The target was the dihydroxyacetone kinase phosphoryl donor subunit DhaM from Macrococcus armenti.

Target sequence: MEILIVSHSEDVAKGTKVLLEQMAKDVVVKTTGGINGEIGTSIDDIIEMFDSVEGEAICFYDIGSSKMNIEMALEMNDYSNIHIAHYPVLEGAFLASVESILGKNTDEIFESLAQNFKEKIK

Starting minibinder sequence: SNSAEEAIEKVISEFAKQLRALIESLKAASEAGDEEGEREYTGKLLEALSELAARIRKIWEEIENQ

A model of the two together, with the target as the first chain:
């Protein structure tokens, strides 16, 4: 199971990845964020990241514009194996990474996220 | 960017021992089927993470304001 981070900020994407890799070393974390060092998200980069996923994935995002670009990418291809999490990107991805190392599946992880965080307003 | 990454890594290192100990306790509870322990250690883990996350978000805010 893989953790995906989509952010409008390269720093947010990279900083989140650094935390996850230091605390949950065996987890696969993929990130995309920023456009040539500027704020934004690239739909083509999101699609490339989604196409690279092997098996199931949980995708986190930071803000509404990142969510909109994810939704556009989902409309362009079939990604039924990628589950979008509407929870805080840093805390949510951390918990998901830890529980993935414990061997929990996507359903169990989403149950845990719902128990511990308030769902973002979609 | 390199200084932002260094600042984040330094903050993470301050919490690393505590977080790793909590992750190990959570793993042990999970392997034992101790659902009460899993909830307890998950709560403690997320409490420590909340403080760490606030520190990291402050670094991100400072970068955006420069």
């Amino acid at each position: 199971m893989e953790i995906l981070i989509v952010s409008h900020s390269e720093d947010v994407a990279k900083g989140t990845k650094v935390l996850l890799e230091q605390m949950a070393k065996d987890v696969v974390v993929k990130t995309t964020g920023g456009i040539n060092g500027e704020i934004g998200t690239s739909i083509d980069d999101i699609i490339e990241m989604f196409d690279s996923v092997e098996g199931e994935a949980i995708c986190f995002y930071d803000i509404g514009s990142s969510k909109m670009n994810i939704e556009m990418a989902l409309e362009m291809n079939d990604y039924s194996n990628i589950h979008i999490a509407h929870y805080p990107v840093l805390e949510g991805a951390f918990l998901a990474s830890v529980e993935s190392i414990l061997g929990k599946n996507t359903d169990e992880i989403f149950e845990s996220l719902a128990q511990n965080f308030k769902e973002k307003i979609k | 960017s390199n200084s932002a990454e260094e600042a984040i890594e330094k903050v993470i290192s301050e919490f690393a021992k505590q977080l790793r100990a909590l992750i190990e306790s959570l793993k042990a509870a999970s392997e034992a089927g101790d659902e009460e322990g899993e909830r307890e250690y998950t709560g403690k883990l997320l409490e420590a993470l909340s403080e760490l996350a606030a520190r990291i978000r402050k670094i991100w805010e400072e970068i955006e304001n420069q």

All structures and binding effects were computed estimates and would need to be confirmed by experiment.

For the mutant I12N+E38R+A53V, the bottom line was much poorer predicted binding. No reliable pose emerged. In the parent sequence, I12 had rested on target V18 and L19, A53 on target L90 and E91, and E38 had formed a salt bridge with target K104. Polarity at a hydrophobic contact, a reversed charge and added bulk were all plausible causes.

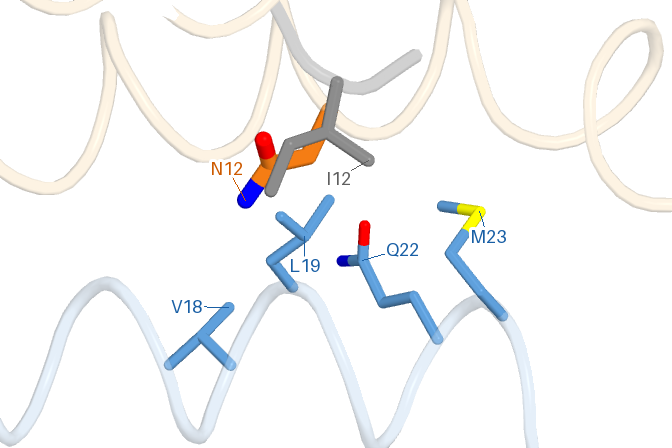
I12N near target V18, L19, Q22 and M23, with the old side chain in gray, the new one in orange and target residues in blue. In every panel, a dashed line is a polar contact in that particular model; the discussion ignores those that don't recur across predictions.

Binding after L19V+I23V was predicted to be much weaker. Both mutations shortened side chains in the first helix. V19 kept target M23 and gained F94, but V23 only grazed target M23 and V98, which isoleucine had packed against. The valines may have left this hydrophobic patch underfilled.

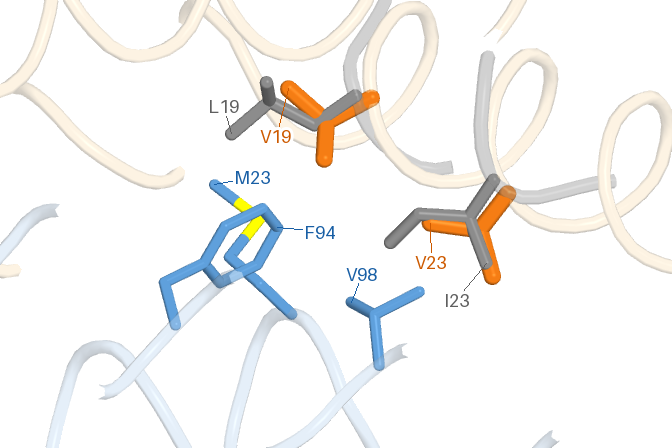
L19V and I23V with target M23, F94 and V98.

When E5D+L26F was introduced, the computed verdict was severe impairment. The binder adopted a different pose: position 26 moved from target L102 to V18 and Q22, and the previously unengaged position 5 met target I63 and the backbone of G64. The rigid ring may have fitted poorly in the original site.

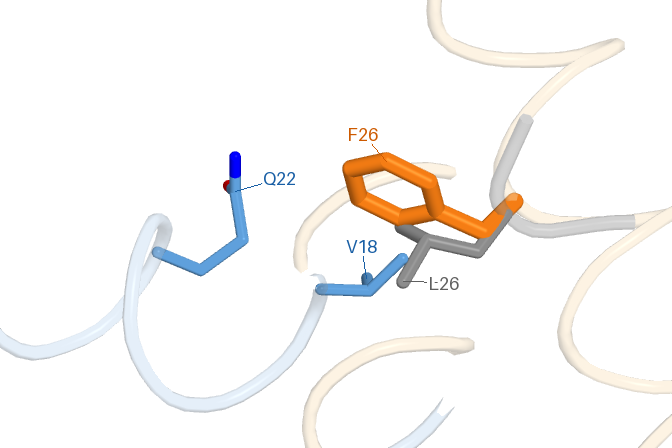
L26F with target V18 and Q22, the old binder overlaid on the new pose.

E5Y+E64Q came down to plainly poorer predicted binding. Y5 gained packing against target K14, but Q64, near the end of the second helix, lost the glutamate's hydrogen bond to target H8. That loss may have outweighed the new contact.

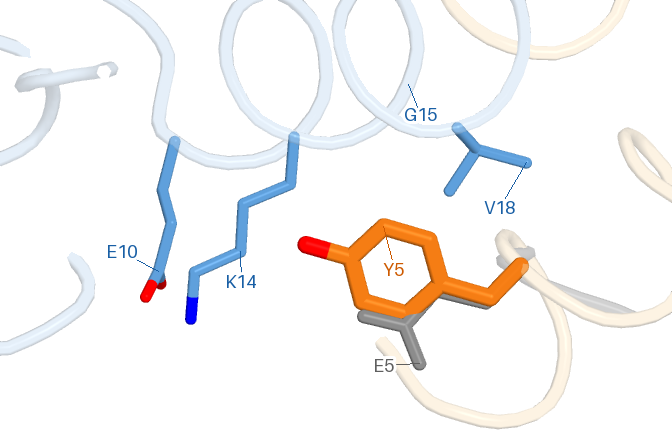
E5Y with target E10, K14, G15 and V18.

Modelled binding after E9A+L45F was far weaker. A9 gave up marginal contacts with target V18 and Q22. In the second helix, F45 kept target F94 and V98 and added L95, while binder E64 lost its hydrogen bond to target H8. These modest changes did not readily explain so large a drop.

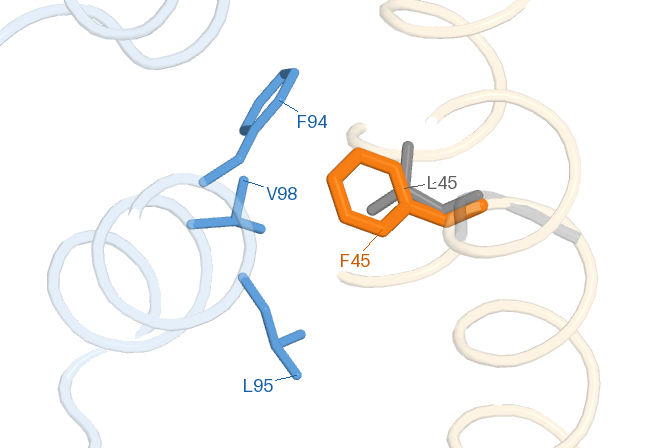
L45F with target F94, L95 and V98.

With E5A+I23Y+L26Y, the predicted verdict was marked impairment, and the complex could not be placed with confidence. E5 had lacked a stable contact, whereas I23 had lain against target M23 and V98, and L26 against target L102. Two bulky, hydroxyl-bearing rings probably suited this nonpolar surface poorly.

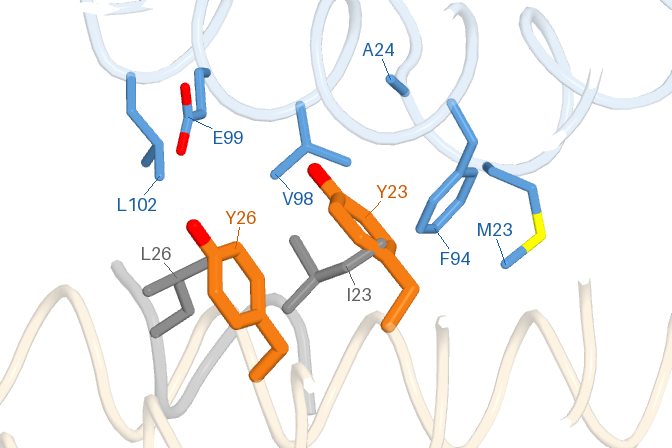
I23Y and L26Y with target M23, F94, V98 and L102.

The net result of E5M+S30H+G37L was improved predicted binding. Unlike the glutamate, the flexible, nonpolar M5 lay across target K14, G15 and V18. H30 packed against target L102, which serine had only brushed, while binder L26 loosened there. L37 made no lasting contact, although replacing glycine could have stabilized the second helix. The contributions were not separated, and all three mutations entered the parent sequence.

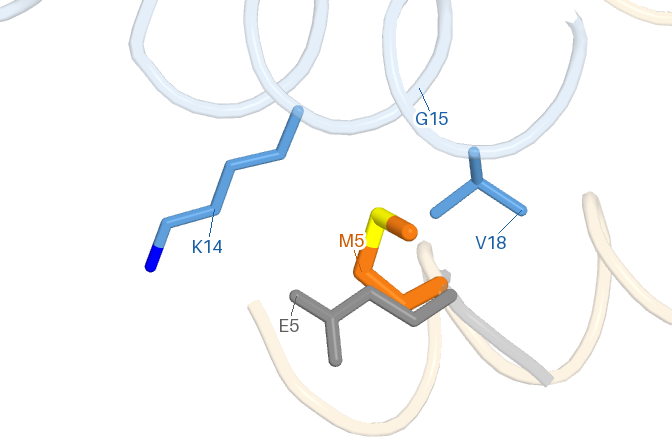
E5M with target K14, G15 and V18.

Binding after I12H+A16F was expected to be much weaker. F16 reached target L19 and M23, where alanine had contributed little, but H12 lost isoleucine's packing on target V18 and L19. Binder S1 and R20 also lost hydrogen bonds to target D11 and Q22, respectively. Together with I12N, this suggested that position 12 needed a hydrophobic side chain.

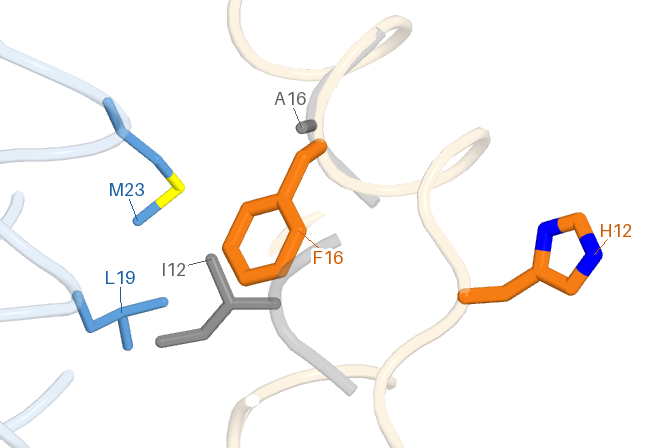
I12H and A16F with target L19 and M23, the old binder overlaid on the new pose.

On introducing E9S+L26M+I56V, the computed verdict was essentially no change. S9 remained peripheral, and V56 preserved the contact with target L90. M26 packed against target V98, E99 and L102, more fully than leucine had, but binder L45 lost target V98. A flexible chain appeared tolerable at position 26, although the parent sequence was retained.

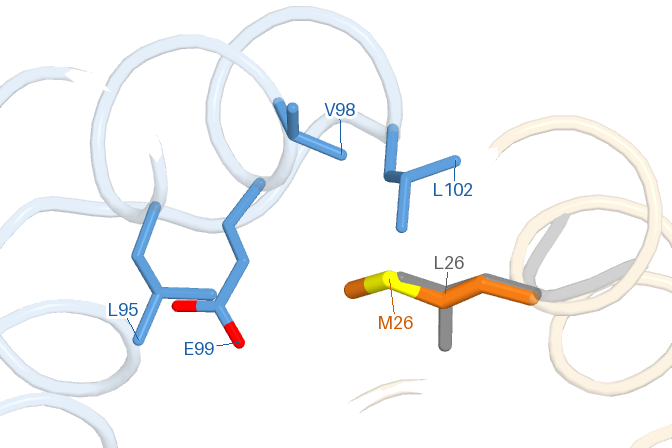
L26M with target L95, V98, E99 and L102.

For I8V+K27H+L52N, the upshot was much poorer predicted binding, with no dependable pose. I8 had contacted target G15, K27 target L102, and L52 target L19. Replacing a leucine at a hydrophobic contact with asparagine, which is polar and favors helices less, was one likely liability.

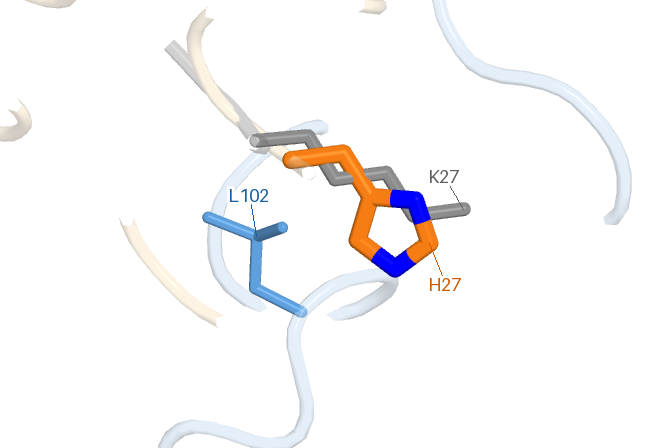
K27H with target L102.

Computed binding after S1K+R20M+W60V was far weaker. K1 lost the backbone hydrogen bond to target D11, and M20 kept target M23 but not the hydrogen bond to the backbone of Q22. V60 lost all of tryptophan's packing on target D11, V12 and L90, probably because it was too short to reach them.

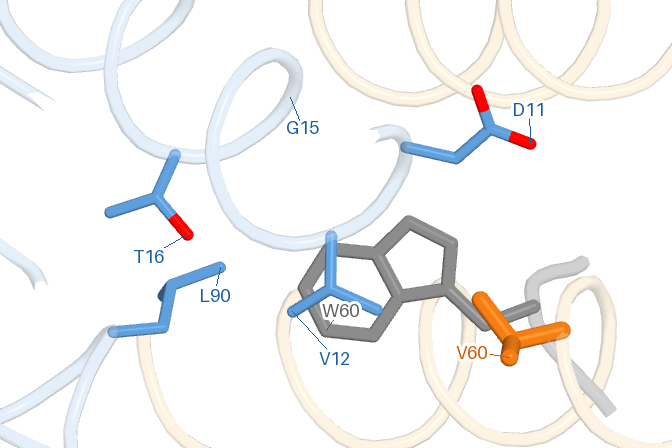
W60V with target D11, V12, G15, T16 and L90.

When S1A+L26I+A53S was introduced, severe impairment was predicted. A1 lost the bond to target D11, while I26 firmed up a loose contact with target V98. S53 hydrogen-bonded to target E91 but gave up alanine's packing on L90. Binder M5 also slipped off target G15 and V18, so the new polar bond may not have repaid the lost packing.

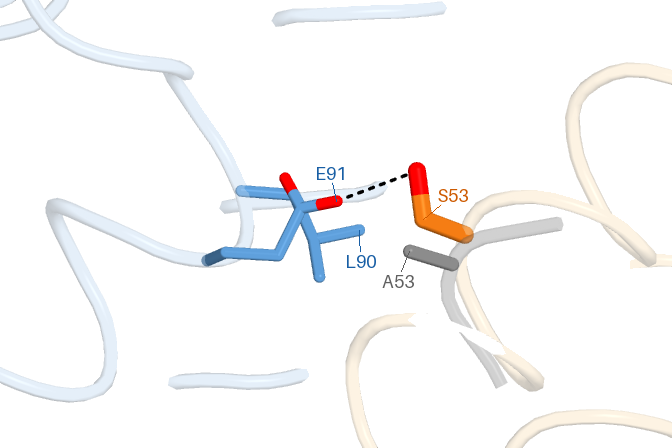
A53S with target L90 and E91.

The bottom line on M5K+L46V was largely unaffected predicted binding. K5 kept only target V18 of methionine's partners, and the shorter V46 kept target N116 and F117 but lost L95. New contacts from binder L19 and I23 to target F94 may have compensated. Neither mutation was carried forward.

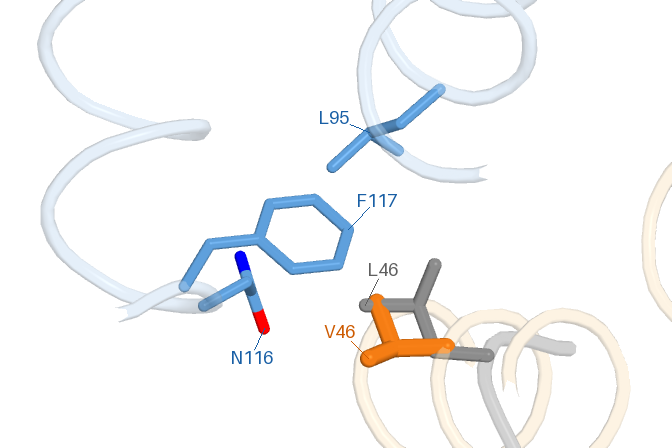
L46V with target L95, N116 and F117.

Binding after Q18E+R20L+L49F was predicted to be stronger. Position 18 stayed outside the interface, and L20 kept target M23 while giving up arginine's hydrogen bond to the backbone of Q22. In the second helix, leucine 49 had contacted target E91 and F94, and the phenylalanine extended this to target L19 and L90, plausibly filling the hydrophobic space among them. All three mutations joined the parent sequence.

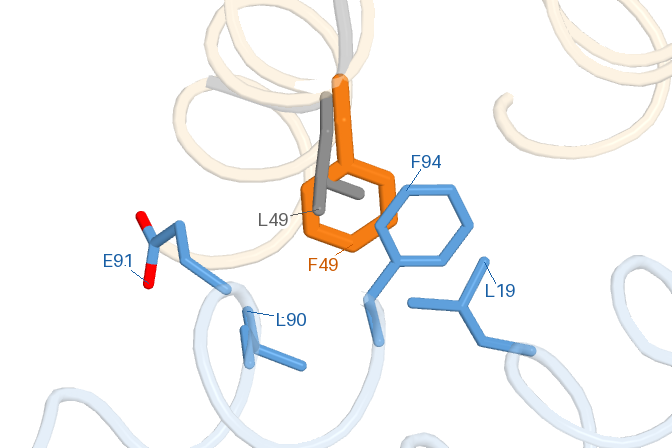
L49F with target L19, L90, E91 and F94.

With I8V+E24Q+W60F, the modelled verdict was little change. V8 now grazed target G15, and position 24 remained unengaged. F60 kept target V12 and exchanged L90 for G15, suggesting that a smaller ring could cover a site that valine had not reached. The parent sequence was kept.

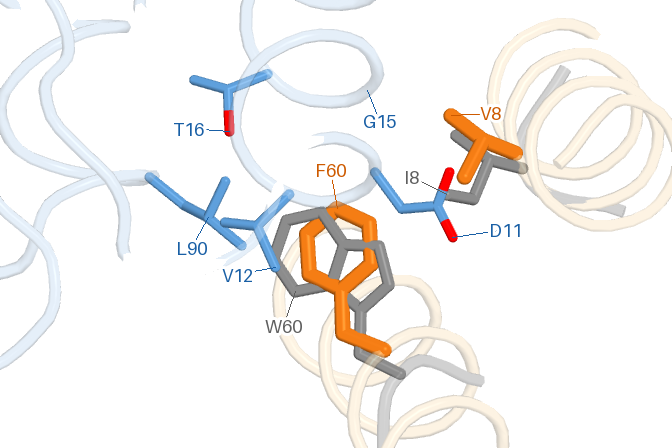
I8V and W60F with target D11, V12, G15, T16 and L90.

A16K+F49L, on balance, left predicted binding about the same. K16 hydrogen-bonded to target Q22 and packed against M23, which alanine had scarcely reached. Restoring leucine at position 49 gave up target L19 and L90. A gain and a loss may have cancelled, and the mutant was not adopted.

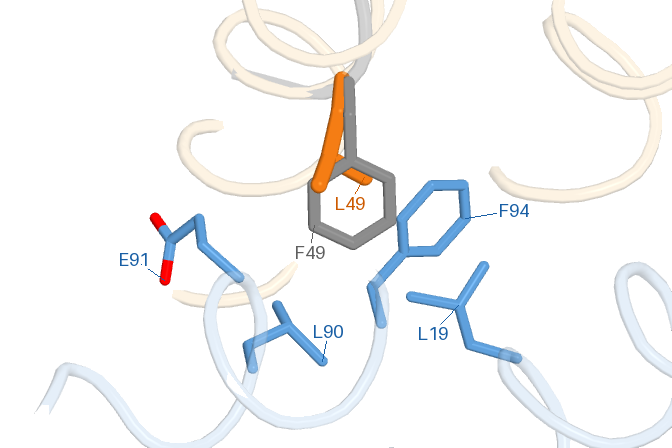
F49L with target L19, L90, E91 and F94.

Binding after A16K+I56L was computed to be stronger. K16 again laid its aliphatic stem on target M23 and hydrogen-bonded to Q22, this time with binder F49 in place. L56 traded target L90 for a faint contact with L19, and binder W60 gained target D11 and G15. The lysine offered the most direct explanation, though it was never tested alone. Both mutations were kept.

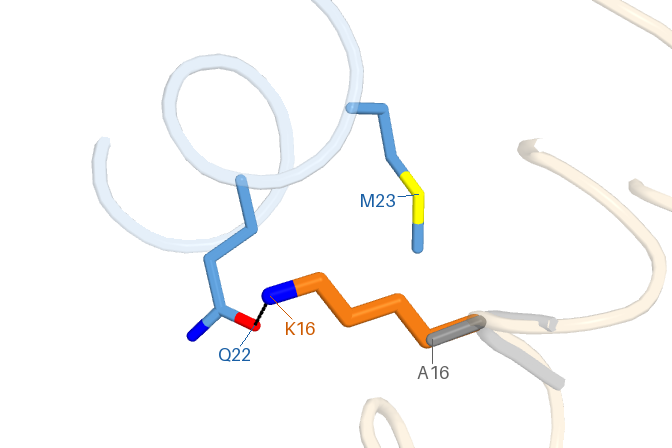
A16K with target Q22 and M23.

The best design overall was this mutant, carrying E5M+A16K+Q18E+R20L+S30H+G37L+L49F+I56L relative to the start. Its interface was modelled with confidence, and its predicted binding was far better than that of the starting minibinder.

Final sequence: SNSAMEAIEKVISEFKKELLALIESLKAAHEAGDEELEREYTGKLLEAFSELAARLRKIWEEIENQ

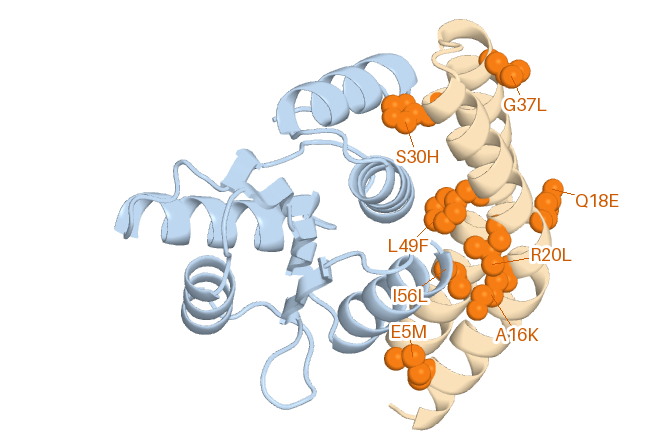
The whole final complex, with the target in pale blue, the binder in pale orange and side chains that differ from the start as orange spheres.

The predictions favored two helices covering the hydrophobic surface formed by target L19, M23, L90, F94, V98 and L102. On the binder, this meant aliphatic side chains at positions 12, 19, 20, 23 and 45, leucine or methionine at 26, phenylalanine at 49, a small alanine at 53 and an aromatic ring at 60. Binder M5 and H30 extended the packing, while position 46 tolerated valine. Around this core, the models favored polar pairings of binder K16 with target Q22, E38 with target K104, R57 with target E91 and E64 with target H8.

Since every mutant combined mutations, the liabilities were inferred. The predictions argued against polar residues at binder positions 12, 52 and 53, valine at 19 and 23 together or at 60, and aromatic rings at 23, 26 and 45. They favored side chains sized to each site, as added contacts alone did not ensure stronger predicted binding.